Side-chain swaps in a minibinder against a LytR/AlgR response regulator

The target was a response regulator of the LytR/AlgR family from Paenibacillaceae.

Target sequence: MRFPVTRDPGNFSEVIDLDLRDVDYIETHPSGYVVFHVKDEVYYPVIPKLSVLEMHLEELGFLRLDRTNLSNIGKIRHFDEERSLVFFSDNATKSSKFSTVSSRMKKILRDRLAGKK

Starting binder: MEKLSKEEIEKLEKELKEVLKEMKEEGQFSKEEKEFLLELLKKYKDPEDGALEFYFASVKSGKISYKHIVRLFIVLFKLFKQISKEEVIKLIE

The predicted pose of the binder on its target:
Amino acid sequence: MRFPVTRDPGNFSEVIDLDLRDVDYIETHPSGYVVFHVKDEVYYPVIPKLSVLEMHLEELGFLRLDRTNLSNIGKIRHFDEERSLVFFSDNATKSSKFSTVSSRMKKILRDRLAGKK
Amino acid sequence: MEKLSKEEIEKLEKELKEVLKEMKEEGQFSKEEKEFLLELLKKYKDPEDGALEFYFASVKSGKISYKHIVRLFIVLFKLFKQISKEEVIKLIE
């Protein structure tokens, strides 16, 4: 699923064609700030509007694990249940990117990662 | 909240008309597609949601080249920050 993004918010002089399936997680804020995380890179959607976009992301296998993130379940490499964090790399360090998991979503995520549903 | 000058807004309006004209000349903006875009922009209180829905429908259908979809999407977004939804709809009609 192709989507137009930029390296800097509101900079339409360099629009990049991003495959949403490559996104690890999306950082979201009530103010409308939206950041796409792909490995060590960040991208900004040209329209930072989540309503319709979130429906399409859920079809691609994203799940809202906490108030501030939509996480690509197929990209999760490790779930640290004690810290309520998910990581998207095999060699997670203190500087590795992560998304948070609300207490309500822990069981749901565990079941999703265990396999069939 | 940054407002553009009158000249900058007029340039965006001309760009919208230009991209729609190019799409139509290439057979990529039929009466049906135009009516669909207008319906989506009117459906939502925030027309940016309508533009997003049109974007995804167009990418899925493949009836409009990606270059044109992106160009249209960006110009609509910029215009919605500057002029009313009704004024944008008038430019498309």

All structures and effects described here were computed predictions, not measurements, and real binding may differ.

1. The first swap, Y66D, replaced a binder tyrosine in helix 4 that lay against target Arg2 and hydrogen-bonded to target Asp17. When it came to Y66D, predicted binding got much worse, and no reliable bound arrangement emerged. The new carboxylate was probably repelled by Asp17.

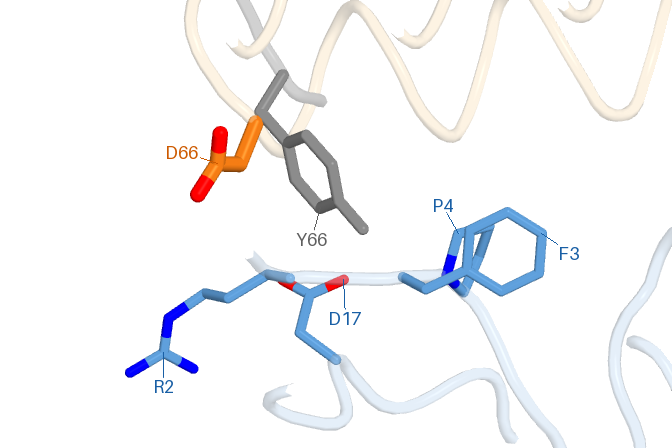
Y66D is shown near target Arg2 and Asp17, with the old side chain gray, the new one orange and target residues blue. Only one of the repeated predictions is pictured each time, with dashes for its possible hydrogen bonds; some don't hold up in repeat predictions, and the text doesn't count them.

2. In Y55N+Y66D+F77Q+K78M, the same swap was joined by changes to binder Tyr55, which touched target Arg2, Phe3 and Pro4, and to binder Phe77 and Lys78, which both met target Phe12. The predicted verdict was greatly reduced binding. The binder could not be placed with confidence, and since Y66D alone had done similar harm, the other swaps could not be judged.

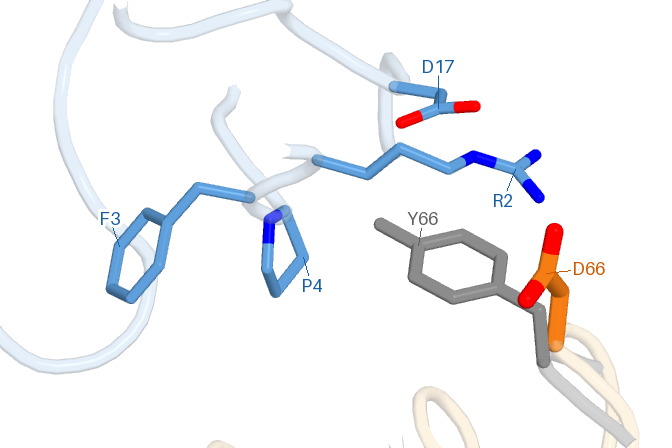
Y66D is overlaid on the earlier pose, near target Arg2 and Asp17.

3. K60R changed a lysine in binder helix 3 that had no lasting contact with the target. The mutant was expected to bind about as well as the working design, still the starting sequence, and was not kept. Arg60 reached target Met1 and formed a salt bridge with target Glu59, but competition from water may have left that pairing worth little.

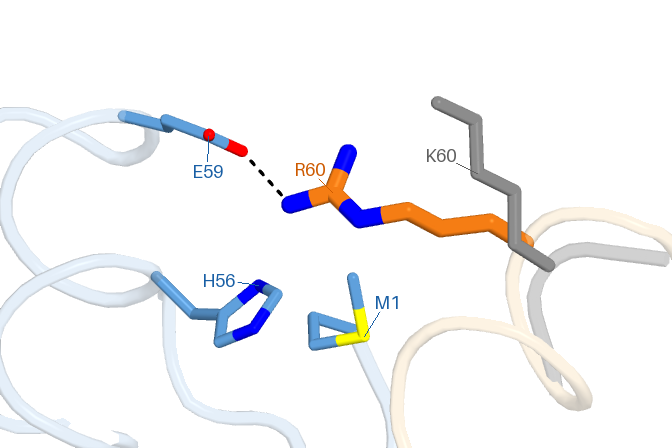
K60R appears with target Met1, His56 and Glu59.

4. The binder was altered by K60R+F77N, which also removed a helix 4 ring resting on target Phe12, Ile47 and Pro48. Its modelled grip was loosened, and its placement became uncertain. Because K60R alone had been neutral, F77N was the likely cause, a small amide being a poor cover for a nonpolar patch.

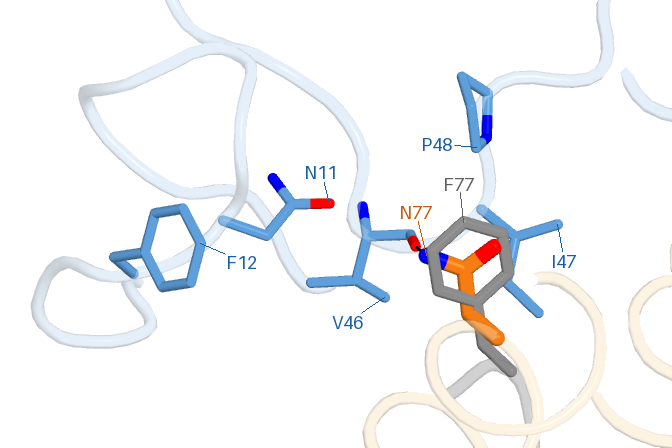
F77N appears with target Phe12, Ile47 and Pro48.

5. L52V+Y55N+Y66D+I74V replaced the two tyrosines again and shortened binder Leu52, which touched target Phe3, Ile47, Lys49 and Val52, and binder Ile74, which touched target Phe12 and Val15. With this combination, computed binding got far worse. No dependable complex formed, and Y66D could have accounted for that by itself.

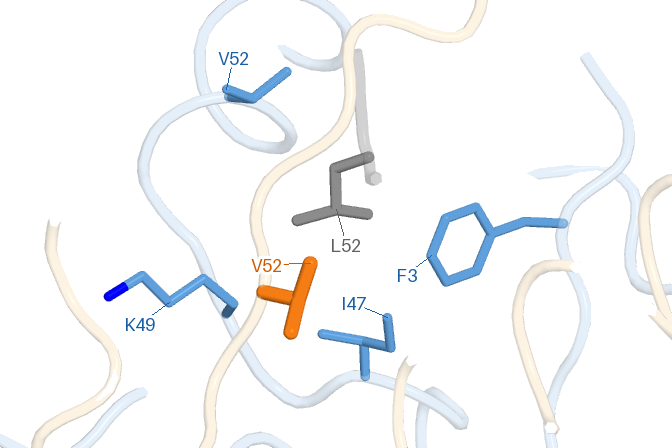
L52V is overlaid on the earlier pose, among target Phe3, Ile47, Lys49 and Val52.

6. F56E put glutamate in place of a helix 3 ring nestled among target Met1, Phe3, Leu53 and His56. The verdict was sharply reduced predicted binding, with no settled position for the binder. Burying a charge in this largely nonpolar site would probably have cost the glutamate its surrounding water with little in return.

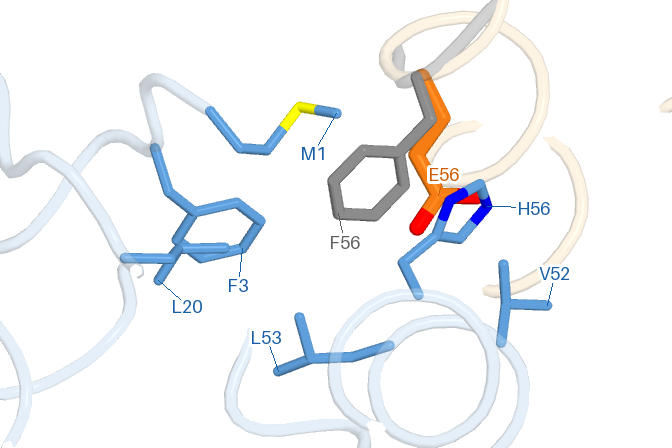
F56E is overlaid on the earlier pose, among target Met1, Phe3, Leu53 and His56.

7. Y44R+Y55F+F56N+F73A changed binder Tyr55 and Phe56 together with Tyr44, a loop residue grazing target Val52, and Phe73, whose ring extended from helix 4 onto target Phe3, Pro4, Val46 and Ile47. The mutant was expected to bind far less avidly than the working design. Its contacts could not be trusted, but losing the rings at 56 and 73 plausibly stripped away much of the nonpolar interface.

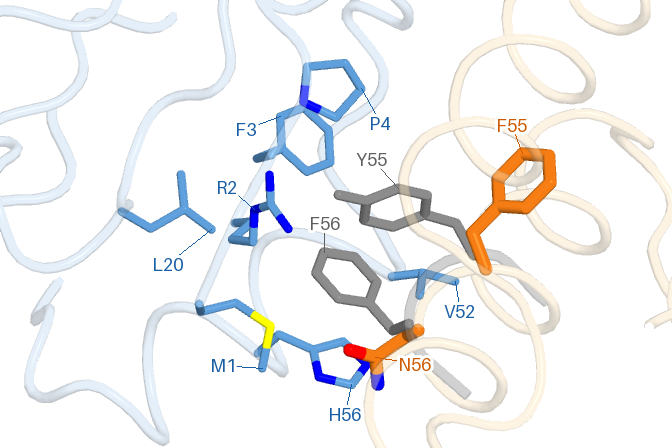
F56N+Y55F is overlaid on the earlier pose, near target Met1, Phe3, Pro4 and His56.

8. The binder was altered by F56W+F77M, at the rings facing target Phe3 and Phe12 respectively. Its predicted grip was greatly loosened, leaving no convincing bound structure. Both replacements were hydrophobic, which suggested that shape mattered too, although the effects of the bulkier indole and the flexible methionine could not be separated.

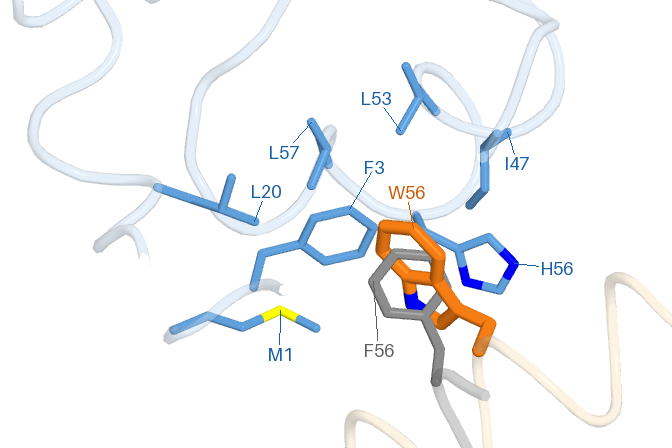
F56W appears with target Phe3, Leu20, Leu53 and His56.

9. Y55F+Y66P removed the hydroxyl of binder Tyr55, a residue hydrogen-bonded to the backbone of target Arg2, and the ring of binder Tyr66 beside target Asp17. The computed verdict was reduced binding. Phe55 lay on target Phe3, Pro4, Val46 and Ile47, and Pro66 still touched Asp17, but neither kept its hydrogen bond. Those losses, another between binder Asp49 and target Ser51, or proline's strain on the helix could have been responsible.

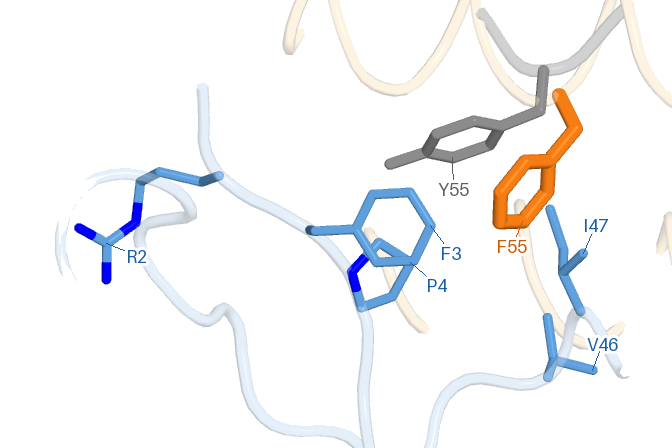
Y55F appears with target Arg2, Phe3, Pro4, Val46 and Ile47.

10. A51L+Y55N+K60R+I69R changed binder Tyr55, stacked against target Phe3 and Pro4, along with Ala51, Lys60 and Ile69, none of which touched the target consistently. The predicted verdict was improved binding, and this became the working design. Leu51 met target Ile47, Asn55 kept the hydrogen bond to the Arg2 backbone, and Arg69 formed a salt bridge with target Asp17, which lost its hydrogen bond to binder Tyr66. Arg60 found no stable partner. The added packing and charge pairing were plausible contributors, though neither was introduced alone.

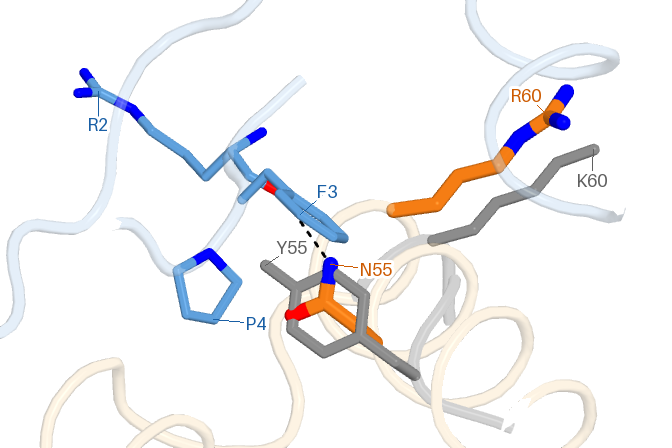
Y55N+K60R appears with target Arg2, Phe3 and Pro4.

11. L52V, now alone, shortened the helix 3 leucine lying against target Phe3, Ile47 and Val52. The mutant was expected to bind more avidly than the working design and replaced it. The new valine touched target Phe3, Val52 and Leu53, perhaps because a smaller side chain let the helix settle closer. Any benefit in step 5 had been hidden by the accompanying swaps.

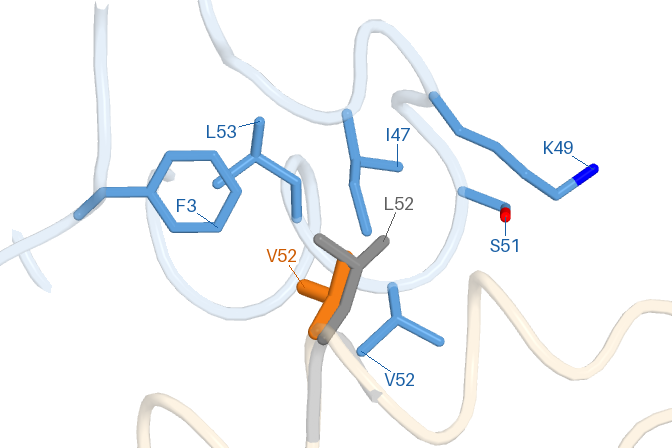
L52V appears with target Phe3, Ile47, Val52 and Leu53.

12. The binder was altered by E48D+E53R+N55Y+F73S. Its Glu48 had touched target Ile47, Glu53 had brushed target Val52, Asn55 had bonded to target Arg2, and Phe73 had covered the patch around target Phe3 and Val46. Its modelled grip was greatly loosened. Asp48 met target Ile47 and Lys49, Arg53 leaned on target Val52, and Tyr55 regained Phe3 and Pro4 while bonding to Asp17. Ser73, however, scarcely reached Ile47, so the missing ring was the leading suspect.

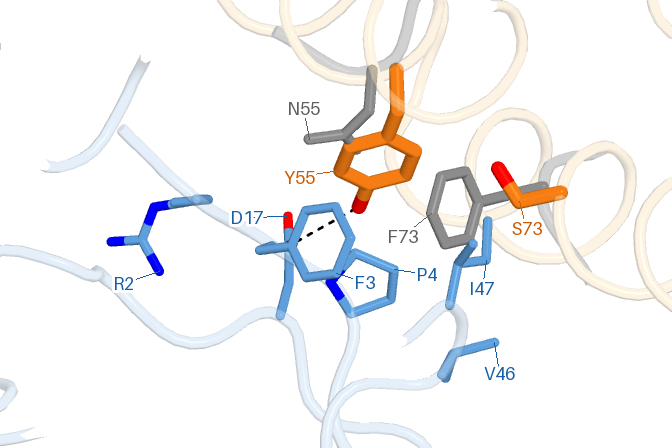
N55Y+F73S appears with target Phe3, Pro4, Asp17, Val46 and Ile47.

13. R69Y replaced the helix 4 arginine paired with target Asp17. When it came to this swap, predicted binding got worse. Tyr69 only skimmed target Pro4, and binder Ile74 lost touch with target Val15. A neutral ring could not supply the salt bridge, supporting the idea that this charge pair had helped in step 10.

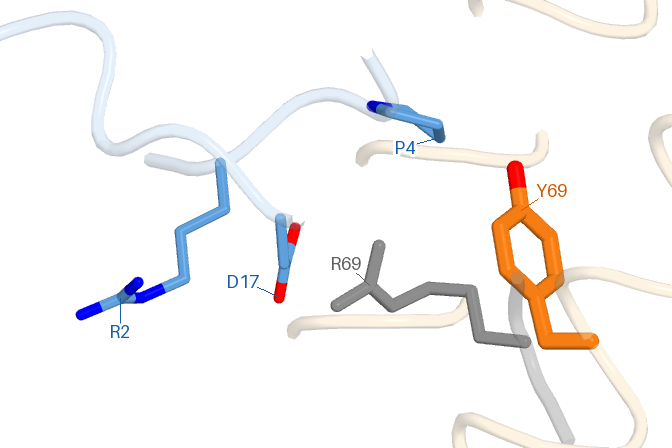
R69Y appears with target Arg2, Pro4 and Asp17.

14. D49S+E53K+Y66P+F73A changed binder Glu53, Tyr66 and Phe73 again, together with Asp49 in helix 3, which formed a salt bridge with target Lys49 and a hydrogen bond with target Ser51. The computed verdict was greatly reduced binding. No credible docked arrangement remained, possibly because a polar anchor and a nonpolar one had gone at once.

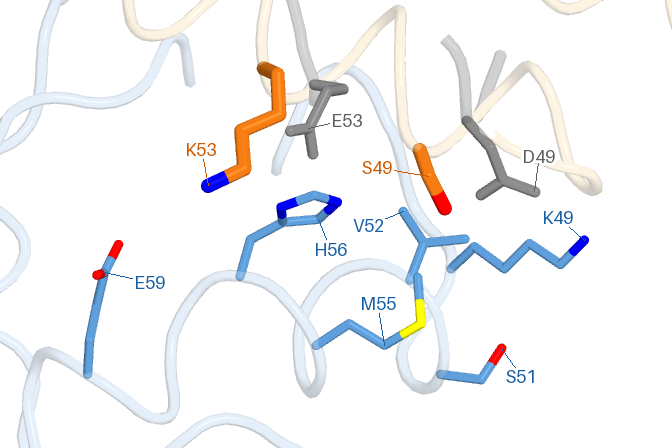
D49S+E53K appears with target Lys49, Ser51, Val52 and His56.

15. D49S+N55F+R69L+F73A removed the binder's polar partners for target Ser51, Arg2 and Asp17, as well as the ring over target Val46. The mutant was expected to bind much less avidly than the working design. Phe55 rested on target Phe3 and Pro4, but Ser49 and Ala73 made only glancing contact and Leu69 made none that lasted. The new ring apparently could not offset the combined losses.

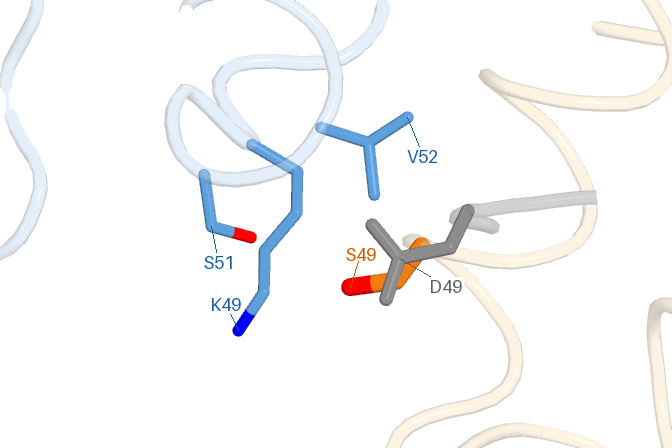
D49S appears with target Lys49, Ser51 and Val52.

16. The binder was altered by D49Y alone, at the aspartate engaging target Lys49, Ser51 and Val52. Its predicted grip was thereby loosened. Tyr49 lay on target Val52 and Met55, and binder Glu48 paired with target Lys49, but binder Val52 and Phe56 both lost target Leu53. The compact carboxylate probably suited this polar spot better and helped keep the neighboring packing in place.

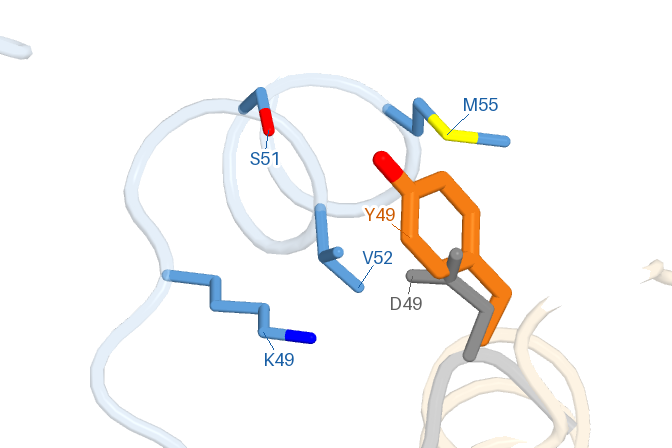
D49Y appears with target Lys49, Ser51, Val52 and Met55.

17. I74V+K78R made conservative changes in helix 4, where binder Ile74 touched target Phe12 and Val15, and binder Lys78 lay against Phe12. When it came to this pair, predicted binding got better, and both swaps were kept. Val74 retained its partners and added target Val46, Arg78 stayed on Phe12, and the binder's own Met1 joined it there. A closer fit of valine, or arginine's flat guanidinium against the ring, might have explained the gain.

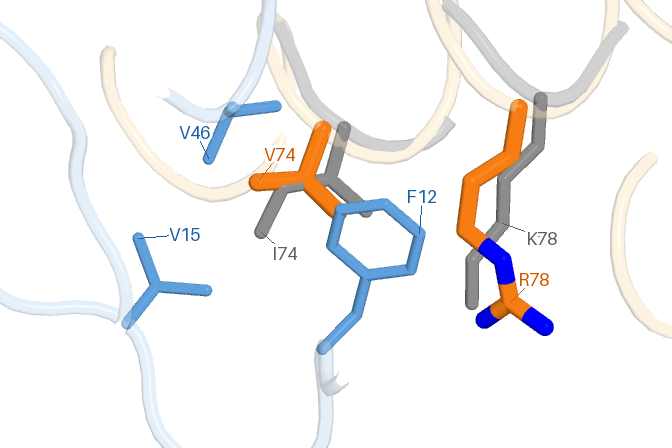
I74V+K78R appears with target Phe12, Val15 and Val46.

The best design overall came from step 17 and carried A51L+L52V+Y55N+K60R+I69R+I74V+K78R. It was predicted to bind far better than the starting binder, with a confidently modelled interface.

Final binder: MEKLSKEEIEKLEKELKEVLKEMKEEGQFSKEEKEFLLELLKKYKDPEDGLVEFNFASVRSGKISYKHRVRLFVVLFRLFKQISKEEVIKLIE

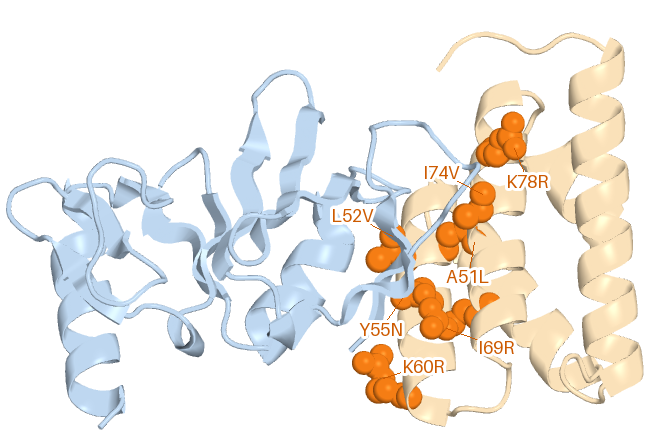
The whole final complex is shown with the target pale blue, the binder pale orange and side chains that differ from the start as orange spheres.

Against this target, the predictions favored a nonpolar face on binder helices 3 and 4. Phenylalanines at 56, 73 and 77 covered the surface around target Phe3, Ile47 and Phe12, although the evidence for Phe73 came only from combined swaps. Beside them, the favored design had valine at 52, which helped on its own, and leucine at 51 and valine at 74, which arrived with other changes.

Around that face, the predictions favored matched polar groups: binder Asp49 for target Lys49 and Ser51, and binder Arg69 for target Asp17. At binder position 55, asparagine was enough to keep the hydrogen bond to the target backbone. They argued against replacing the three phenylalanines, especially with small or polar residues, against trading either charged anchor for a neutral ring, and against placing an acid at binder position 66, next to target Asp17.